# Side-chain swaps in a nanobody modelled against a VRR-NUC domain-containing protein

The target was a VRR-NUC domain-containing protein from *Phascolarctobacterium faecium*.

Target sequence: MERTEKDVERYLCKRVKELGGKAYKFVSPGNAGVPDRVIIIPVQTDLGIGLTYFAEVKKPGELPRPLQKVVMRQMAHKGANVFTVATYEDVDDACEDMKKDRRDIEVAVRYAEKRGVL

Starting nanobody, numbered sequentially: QVQLQESGGGLVQAGGSLRLSCAASERLDDFSAVGWFRQAPGREREFLAQIRILKNRAYYAESVKDRTTISRDNAKNTVYLEMNNLNADDTGIYFCAAADFPIFRGRGRYDYWGQGTQVTVSS

Co-folded model of the target and the binder:
Amino acid sequence: MERTEKDVERYLCKRVKELGGKAYKFVSPGNAGVPDRVIIIPVQTDLGIGLTYFAEVKKPGELPRPLQKVVMRQMAHKGANVFTVATYEDVDDACEDMKKDRRDIEVAVRYAEKRGVL
Amino acid sequence: QVQLQESGGGLVQAGGSLRLSCAASERLDDFSAVGWFRQAPGREREFLAQIRILKNRAYYAESVKDRTTISRDNAKNTVYLEMNNLNADDTGIYFCAAADFPIFRGRGRYDYWGQGTQVTVSS
Repeated sequence: MERTEKDVERYLCKRVKELGGKAYKFVSPGNAGVPDRVIIIPVQTDLGIGLTYFAEVKKPGELPRPLQKVVMRQMAHKGANVFTVATYEDVDDACEDMKKDRRDIEVAVRYAEKRGVL
Repeated sequence: QVQLQESGGGLVQAGGSLRLSCAASERLDDFSAVGWFRQAPGREREFLAQIRILKNRAYYAESVKDRTTISRDNAKNTVYLEMNNLNADDTGIYFCAAADFPIFRGRGRYDYWGQGTQVTVSS
């Protein structure tokens, strides 16, 4: 059986939850081309910060449409973390990337606190 | 149409170093990632390194991470692979590949591939 977009979406939500985060449906009325999901990943620091990602979910073999690519590029240019997943492997790789982002921030903040900069 | 052109291959002595270039026909910011792979005769293509363009973040295969560096020069639309302490097992065809923005495809999934450049390590 071929996996559907909903299968990939469920897997993304599951894997994000395993990281301690949550994937919410993202809707921006009047703004076509925004990604399907906004993902919040907690960062364990005293600063009360987290990581936010915007994910476009596709079924295997599909690519973002031209408008979606333009919008996501504009979002990325403004500093948003954006990505597309179409397979369970894509989701696993994205989750490893988010884990590395979190680890890097936690290390950087701990270092800055030890030096008295924060 | 996206084109990737590898250069810098050729004959290298064992213990030496290589520096490969991958020149892109488009701005690097049009890609999510650029990676380097190699293929020895009769073997499967092997992932070596990837750079995530906007984050400027590098990932390396465990087998080569101690002696390999991937970097980029946005002004030249070029990604580089440097590898030190070469040995005969490093002989093969080296390919660069790029993943289209905003696609996240992991380390083995790329949309565009170069023709490859031969690297031969002699004793």

All structures and effects on binding described here were computed by structure prediction, and none was measured.

## CDR3 and CDR1 contacts

The first variant had serine in place of Asp30, isoleucine in place of Phe104 and leucine in place of Gly106. Asp30 had formed a salt bridge with target Arg73, Phe104 had rested on target Phe83, Asp93, Ala94 and Asp97, and Gly106 had grazed target Asp93. The modelled interaction got stronger, and this variant became the parent. Ser30 lost the bridge, and Ile104 kept the packing but lost a backbone hydrogen bond to target Thr84. Leu106 settled against target Asp93 and Glu96, and binder Pro102 reached target Phe83, so added packing may have outweighed the polar losses.

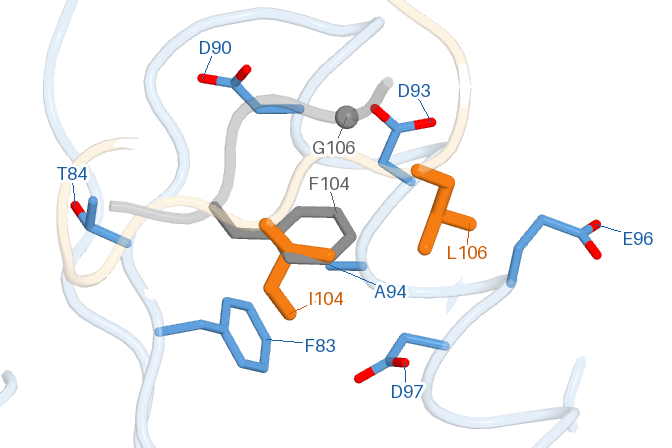
Isoleucine at 104 and leucine at 106 near target Phe83, Asp93 and Glu96, with old side chains gray, new ones orange and target residues blue. Throughout, dashed lines are the polar contacts of just the one model drawn; the discussion ignores those that don't recur across predictions.

Next came tyrosine in place of Asp29, tryptophan in place of Ser30 and leucine in place of Pro102. Asp29 had hydrogen-bonded to target Arg73 and His77, Ser30 had brushed Arg73, and Pro102 had nestled against target Pro64, Met72 and Phe83. The calculation disfavored the combination. Trp30 lay against Arg73, but Tyr29 lost both hydrogen bonds and Leu102 no longer packed on Pro64 or Phe83. Proline's compact ring may fit this nonpolar patch better.

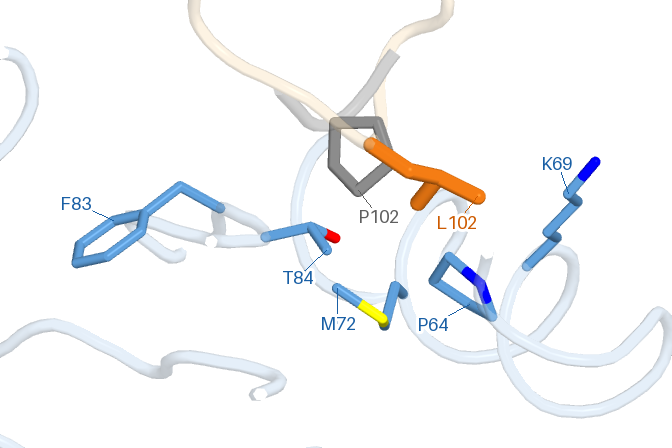
Leucine in place of Pro102, with target Pro64, Met72 and Phe83.

Alanine in place of Ile103, which lightly touched target Leu63, Thr84 and Asp90, was paired with glutamine in place of Arg109, then salt-bridged to target Glu89. The result was a predicted loss. Both new residues made only glancing contact, and binder Asp100 lost its salt bridge to target Lys69. Removing a positive charge beside an acidic surface probably contributed.

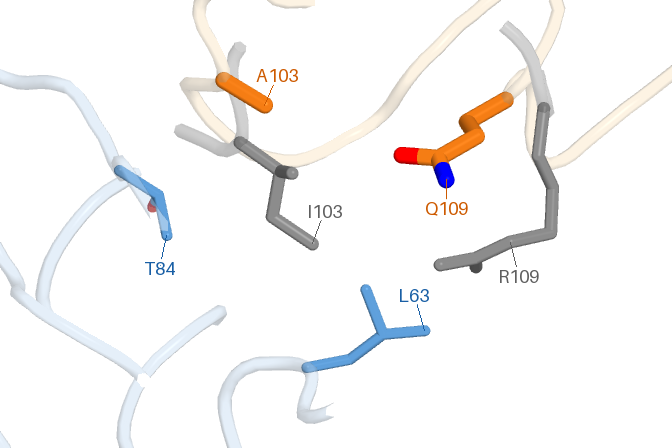
Glutamine at 109 and alanine at 103 near target Leu63 and Thr84, with the parent laid onto the new pose.

Another variant put serine in place of Asp29, a partner of target Arg73 and His77, and phenylalanine in place of Leu106, which lay on target Asp93 and Glu96. It came out behind in the prediction. Ser29 held only a backbone hydrogen bond to His77, and Phe106 scarcely reached Asp93, suggesting that the rigid ring fitted less well than leucine.

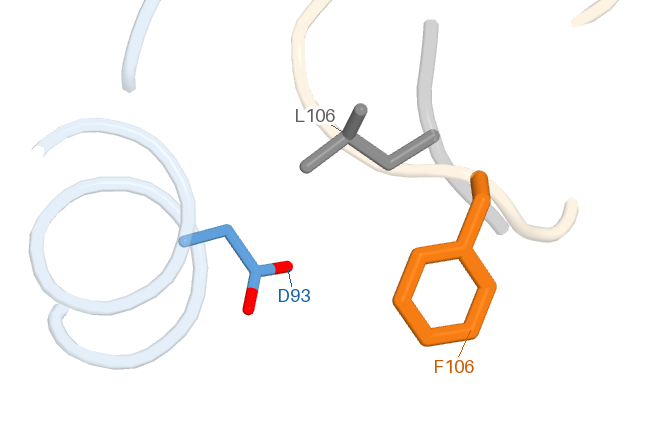
Phenylalanine in place of Leu106 beside target Asp93, with the parent laid onto the new pose.

Alanine in place of Leu54, at the edge of target Ala76 and His77, accompanied glutamine in place of Leu106, the neighbor of target Asp93 and Glu96. The modelled interaction got much weaker, leaving no reliable pose in which to read contacts. Both swaps removed nonpolar surface, which may have mattered.

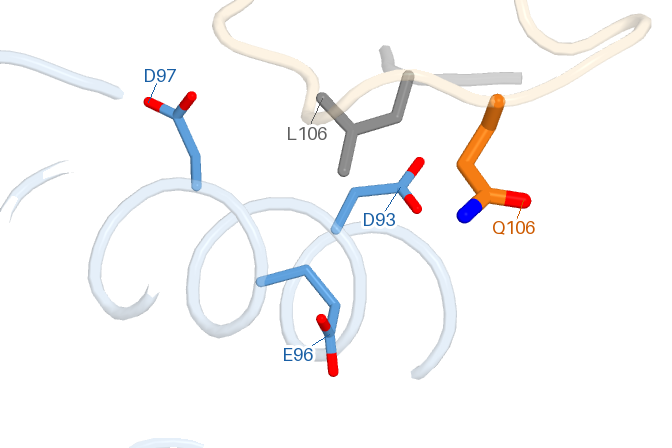
Glutamine in place of Leu106 near target Asp93, Glu96 and Asp97, with the variant laid onto the parent's pose.

Asparagine in place of Asp29, histidine in place of Lys55 and glutamate in place of Pro102 altered all three loops. The old residues had respectively engaged target His77 and Arg73, salt-bridged target Asp97 and Asp101, and covered the patch around target Met72. The predicted loss was large, and the binder's placement was uncertain. Histidine is mostly neutral and glutamate is costly to bury, so either could have been responsible.

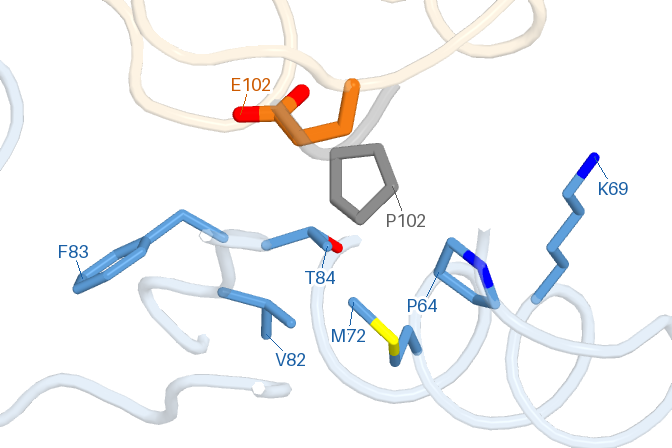
Glutamate in place of Pro102, with target Pro64, Met72 and Phe83.

## Charged residues facing the acidic helix

One variant combined threonine in place of Leu54, threonine in place of Ile103 and glutamate in place of Arg105. The first two residues had only skimmed the target, near Ala76 and Thr84 respectively, whereas Arg105 had formed a salt bridge with target Asp90. These swaps were expected to reduce affinity sharply. Neither threonine held a contact, Glu105 sat close to the like-charged Asp90, and binder Pro102 lost its backbone bond to Thr84. Repulsion was a plausible contributor.

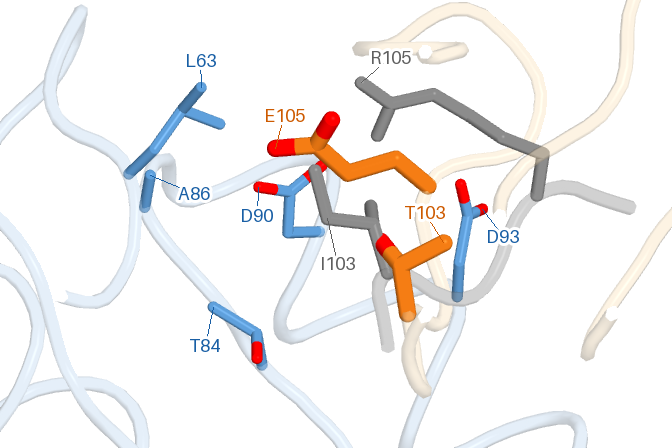
Glutamate at 105 and threonine at 103, with target Thr84, Asp90 and Asp93.

Serine in place of Arg57 came with phenylalanine in place of Tyr110. Arg57 had made salt bridges to target Asp101 and Asp104, while Tyr110 had no lasting contact. The calculation strongly favored this variant, and it became the parent. Ser57 merely grazed target Lys100, and Phe110 remained out of contact. However, binder Arg52 gained a bridge to target Asp101, despite nearing Lys100, and binder Arg107 gained one to target Glu96. Relief of crowding among CDR2's positive charges might explain the gain, although an indirect effect of Phe110 could not be excluded.

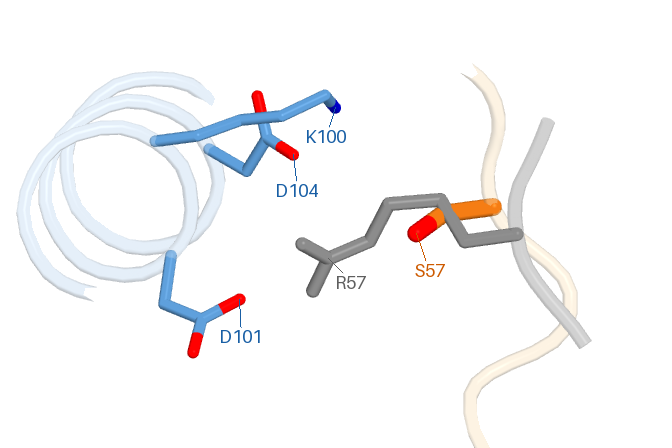
Serine in place of Arg57, with target Lys100, Asp101 and Asp104.

## The CDR3 core and its flanking contacts

Glutamine in place of Ser30, which barely reached target Arg73, was combined with valine in place of Phe101, which rested on target Met72, Arg73, Ala76 and Val82. The variant came out ahead in the prediction and was carried forward as the parent. The pose shifted, with Val101 now against target Leu63, Pro64 and Thr84, and Gln30 hydrogen-bonded to Arg73. Binder Leu54 closed onto Ala76, while binder Arg52 lost its bridge to target Asp101. The smaller valine may have allowed this reseating, and the longer glutamine may have supported it.

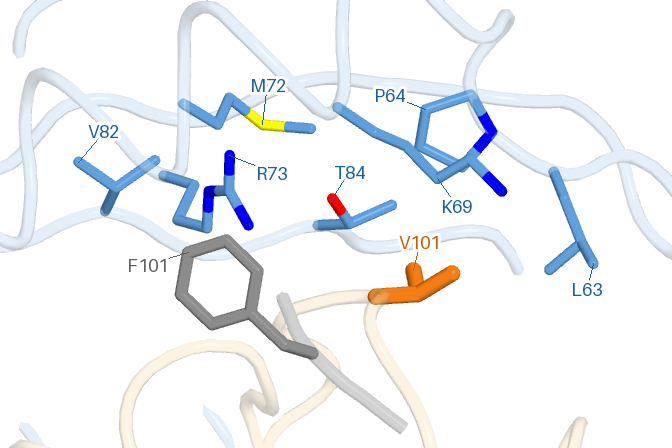
Valine in place of Phe101, with target Leu63, Pro64, Met72 and Thr84.

Asparagine in place of Asp29, leucine in place of Ile104 and proline in place of Arg107 followed. Asp29 had lain against target His77, Ile104 had filled the site around target Phe83 and Ala94, and Arg107 had bridged target Glu89 and Asp93. A large predicted loss resulted, with no dependable pose. Proline could form neither salt bridge and may also have distorted the loop.

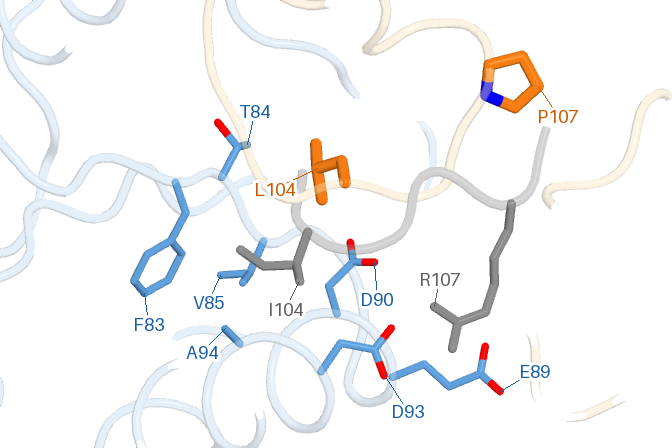
Leucine at 104 and proline at 107, with target Phe83, Glu89, Asp93 and Ala94.

The next swaps were arginine in place of Lys55, phenylalanine in place of Ile103 and leucine in place of Arg109. Lys55 had paired with target Asp97 and Asp101, Ile103 had leaned on target Thr84, and Arg109 now bridged target Asp90. The variant fell far behind in the prediction and could not be placed with confidence. Losing the Asp90 bridge or crowding Thr84 might account for this.

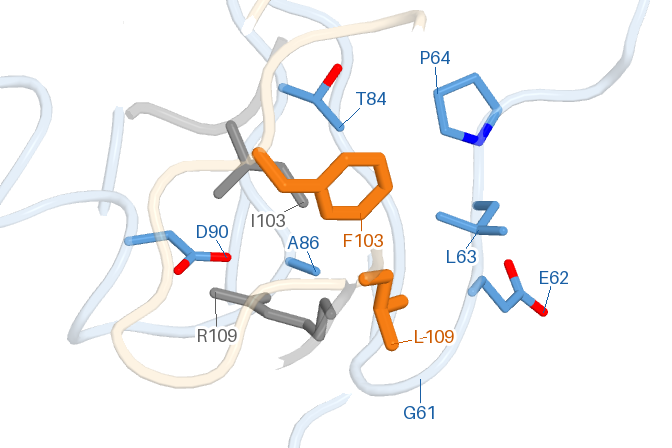
Phenylalanine at 103 and leucine at 109, with target Leu63, Thr84 and Asp90.

## CDR2 and the CDR3 arginines

Within CDR2, one variant carried glycine in place of Arg52, alanine in place of Leu54 and arginine in place of Tyr59. Arg52 and Tyr59 had both bonded to target Asp97, and Leu54 had covered target Ala76. The modelled interaction weakened greatly, and the pose was unresolved. The added arginine apparently could not make up for two shortened side chains.

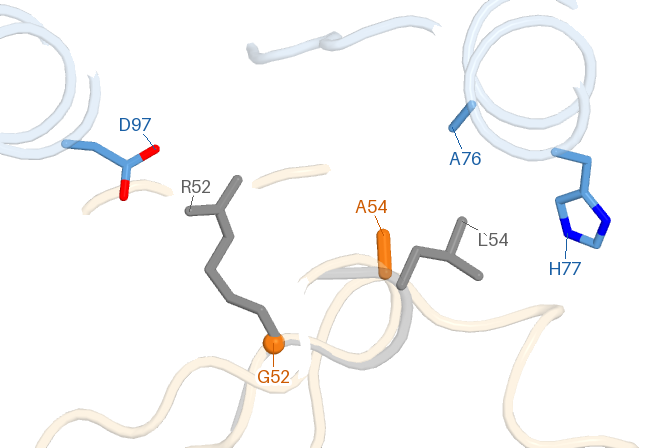
Alanine at 54 and glycine at 52 near target Ala76, His77 and Asp97, with the variant laid onto the parent's pose.

Leucine in place of Pro102 was tried again, now with isoleucine in place of Arg107. The proline had contacted target Met72, Phe83 and Thr84, and the arginine target Glu89 and Asp93. The pair was strongly disfavored by the calculation and gave no trustworthy pose. It probably sacrificed both loop rigidity and charge pairing.

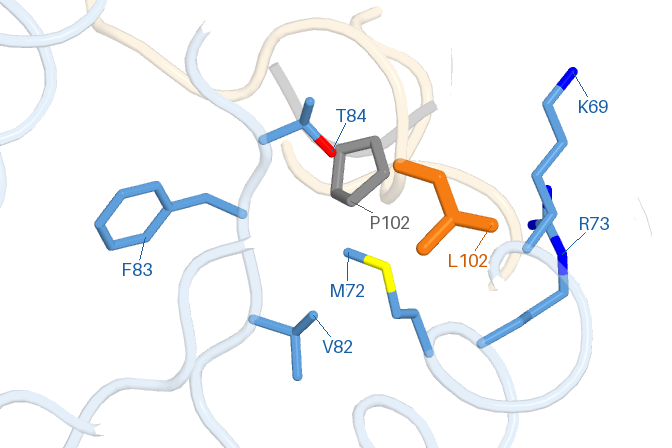
Leucine in place of Pro102, with target Met72, Phe83 and Thr84.

Proline in place of Leu54, the partner of target Ala76, was joined by lysine in place of Arg109, the partner of target Asp90. Affinity was expected to drop steeply, and no clear binding mode emerged. Proline may have bent CDR2, or lysine may have lacked arginine's reach despite keeping its charge.

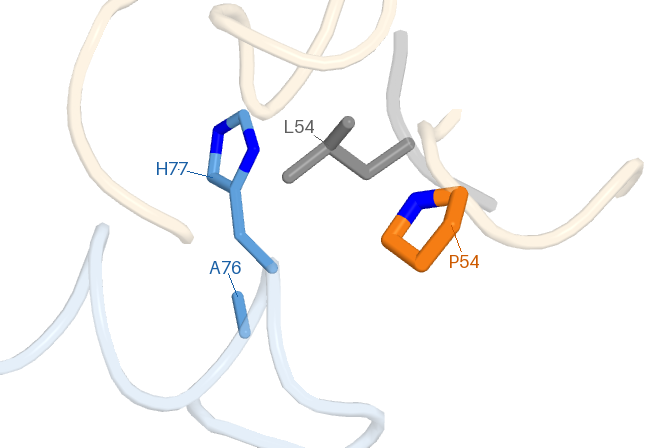
Proline in place of Leu54, with target Ala76 and His77.

Serine in place of Gln30, which hydrogen-bonded to target Arg73, was tested with glutamate in place of Arg109, which bridged target Asp90. The prediction showed a large loss and an uncertain pose. Earlier parents had tolerated Ser30, so the charge reversal was the likelier cause, though it was not isolated.

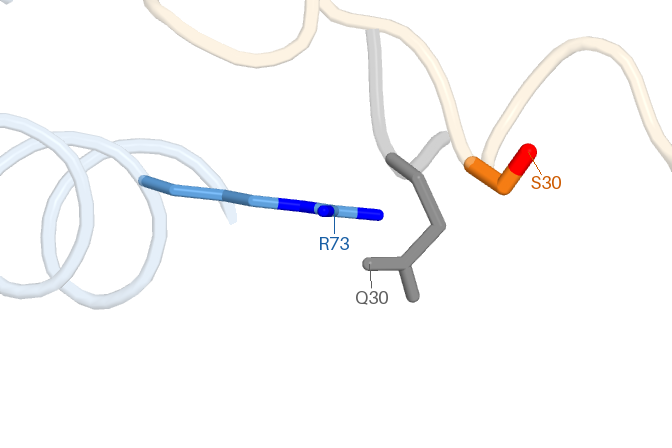
Serine in place of Gln30, with target Arg73.

Arginine in place of Tyr59 and lysine in place of Arg109 altered the hydrogen bond to target Asp97 and the salt bridge to target Asp90. The modelled interaction was far weaker, without a credible pose. Both new residues were positive, suggesting that complementary charge alone was insufficient.

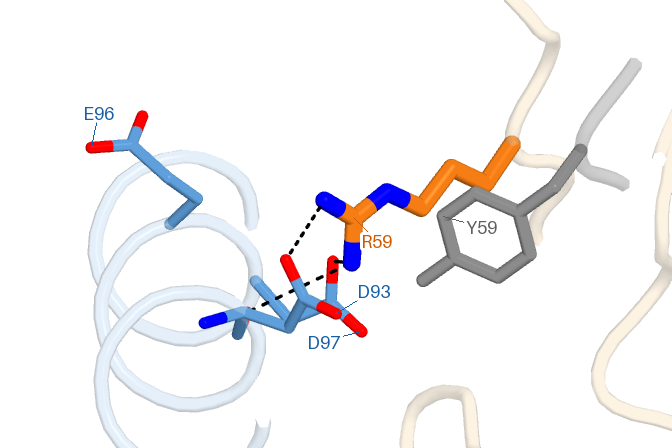
Arginine in place of Tyr59, with target Asp93, Glu96 and Asp97.

Glutamine in place of Asp100, salt-bridged to target Lys69, was paired with tryptophan in place of Arg107, salt-bridged to target Glu89 and Asp93. This variant finished well behind in the prediction, its position undetermined. Neutralizing both residues presumably removed attractions on either side of the loop.

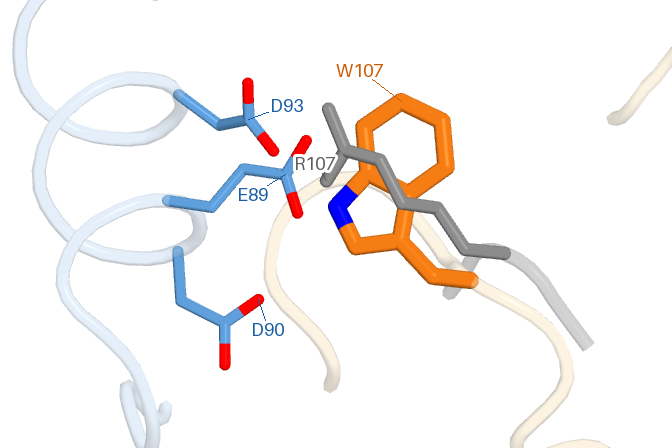
Tryptophan in place of Arg107 near target Glu89, Asp90 and Asp93, with the variant laid onto the parent's pose.

Serine in place of Leu54, tryptophan in place of Pro102 and tyrosine in place of Ile104 changed the packing against target Ala76, Met72 and Phe83. The calculation heavily disfavored them and settled on no convincing pose. Two large rings may have overfilled the space around Phe83.

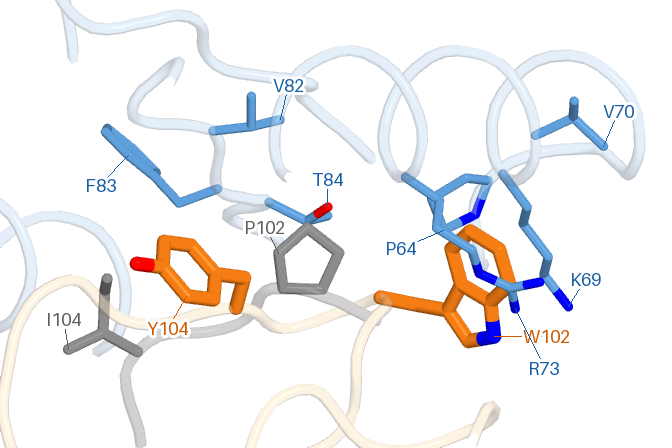
Tryptophan at 102 and tyrosine at 104, with target Pro64, Val82, Phe83 and Thr84.

## What the predictions favored at this surface

The best design carried Gln30, Ser57, Val101, Ile104, Leu106 and Phe110. It had a confidently modelled interface and was expected to bind much more strongly than the starting nanobody.

Its sequence was: QVQLQESGGGLVQAGGSLRLSCAASERLDQFSAVGWFRQAPGREREFLAQIRILKNSAYYAESVKDRTTISRDNAKNTVYLEMNNLNADDTGIYFCAAADVPIIRLRGRFDYWGQGTQVTVSS

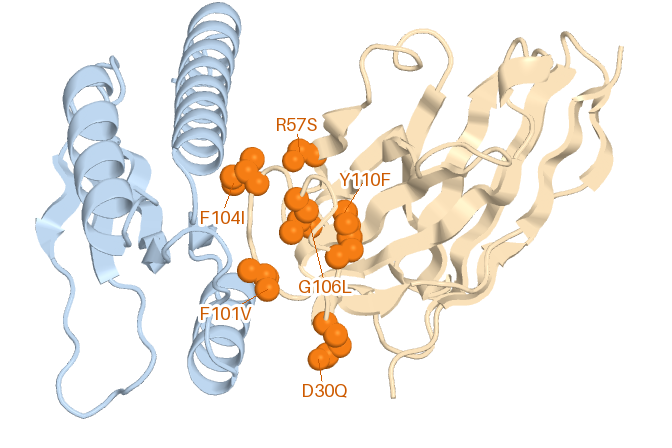
The whole complex, with the target pale blue, the binder pale orange and side chains that differ from the start as orange spheres.

Because swaps always came in groups, the preferences at single positions remained inferences. The predictions favored a compact nonpolar CDR3 core: binder Val101 against target Leu63 and Pro64, Pro102 against target Met72 and Phe83 with a backbone bond to Thr84, Ile103 on Thr84, and Ile104 between target Phe83 and Ala94. Leucine was preferred at binder position 106, and at 54, where it covered target Ala76.

Around this core, the predictions favored binder arginines at 105, 107 and 109 facing target Glu89, Asp90 and Asp93, and binder Arg52, Lys55 and Tyr59 converging on target Asp97. Binder Asp100, Gln30 and Asp29 met target Lys69, Arg73 and His77, respectively. A small residue at binder position 57 was compatible with a large predicted gain, so not every salt bridge needed keeping. The changes to avoid, by these calculations, were bulky rings in the core, replacement of binder Pro102 or Leu54, and loss of the CDR3 arginines, especially by swaps that set a negative charge against the acidic helix.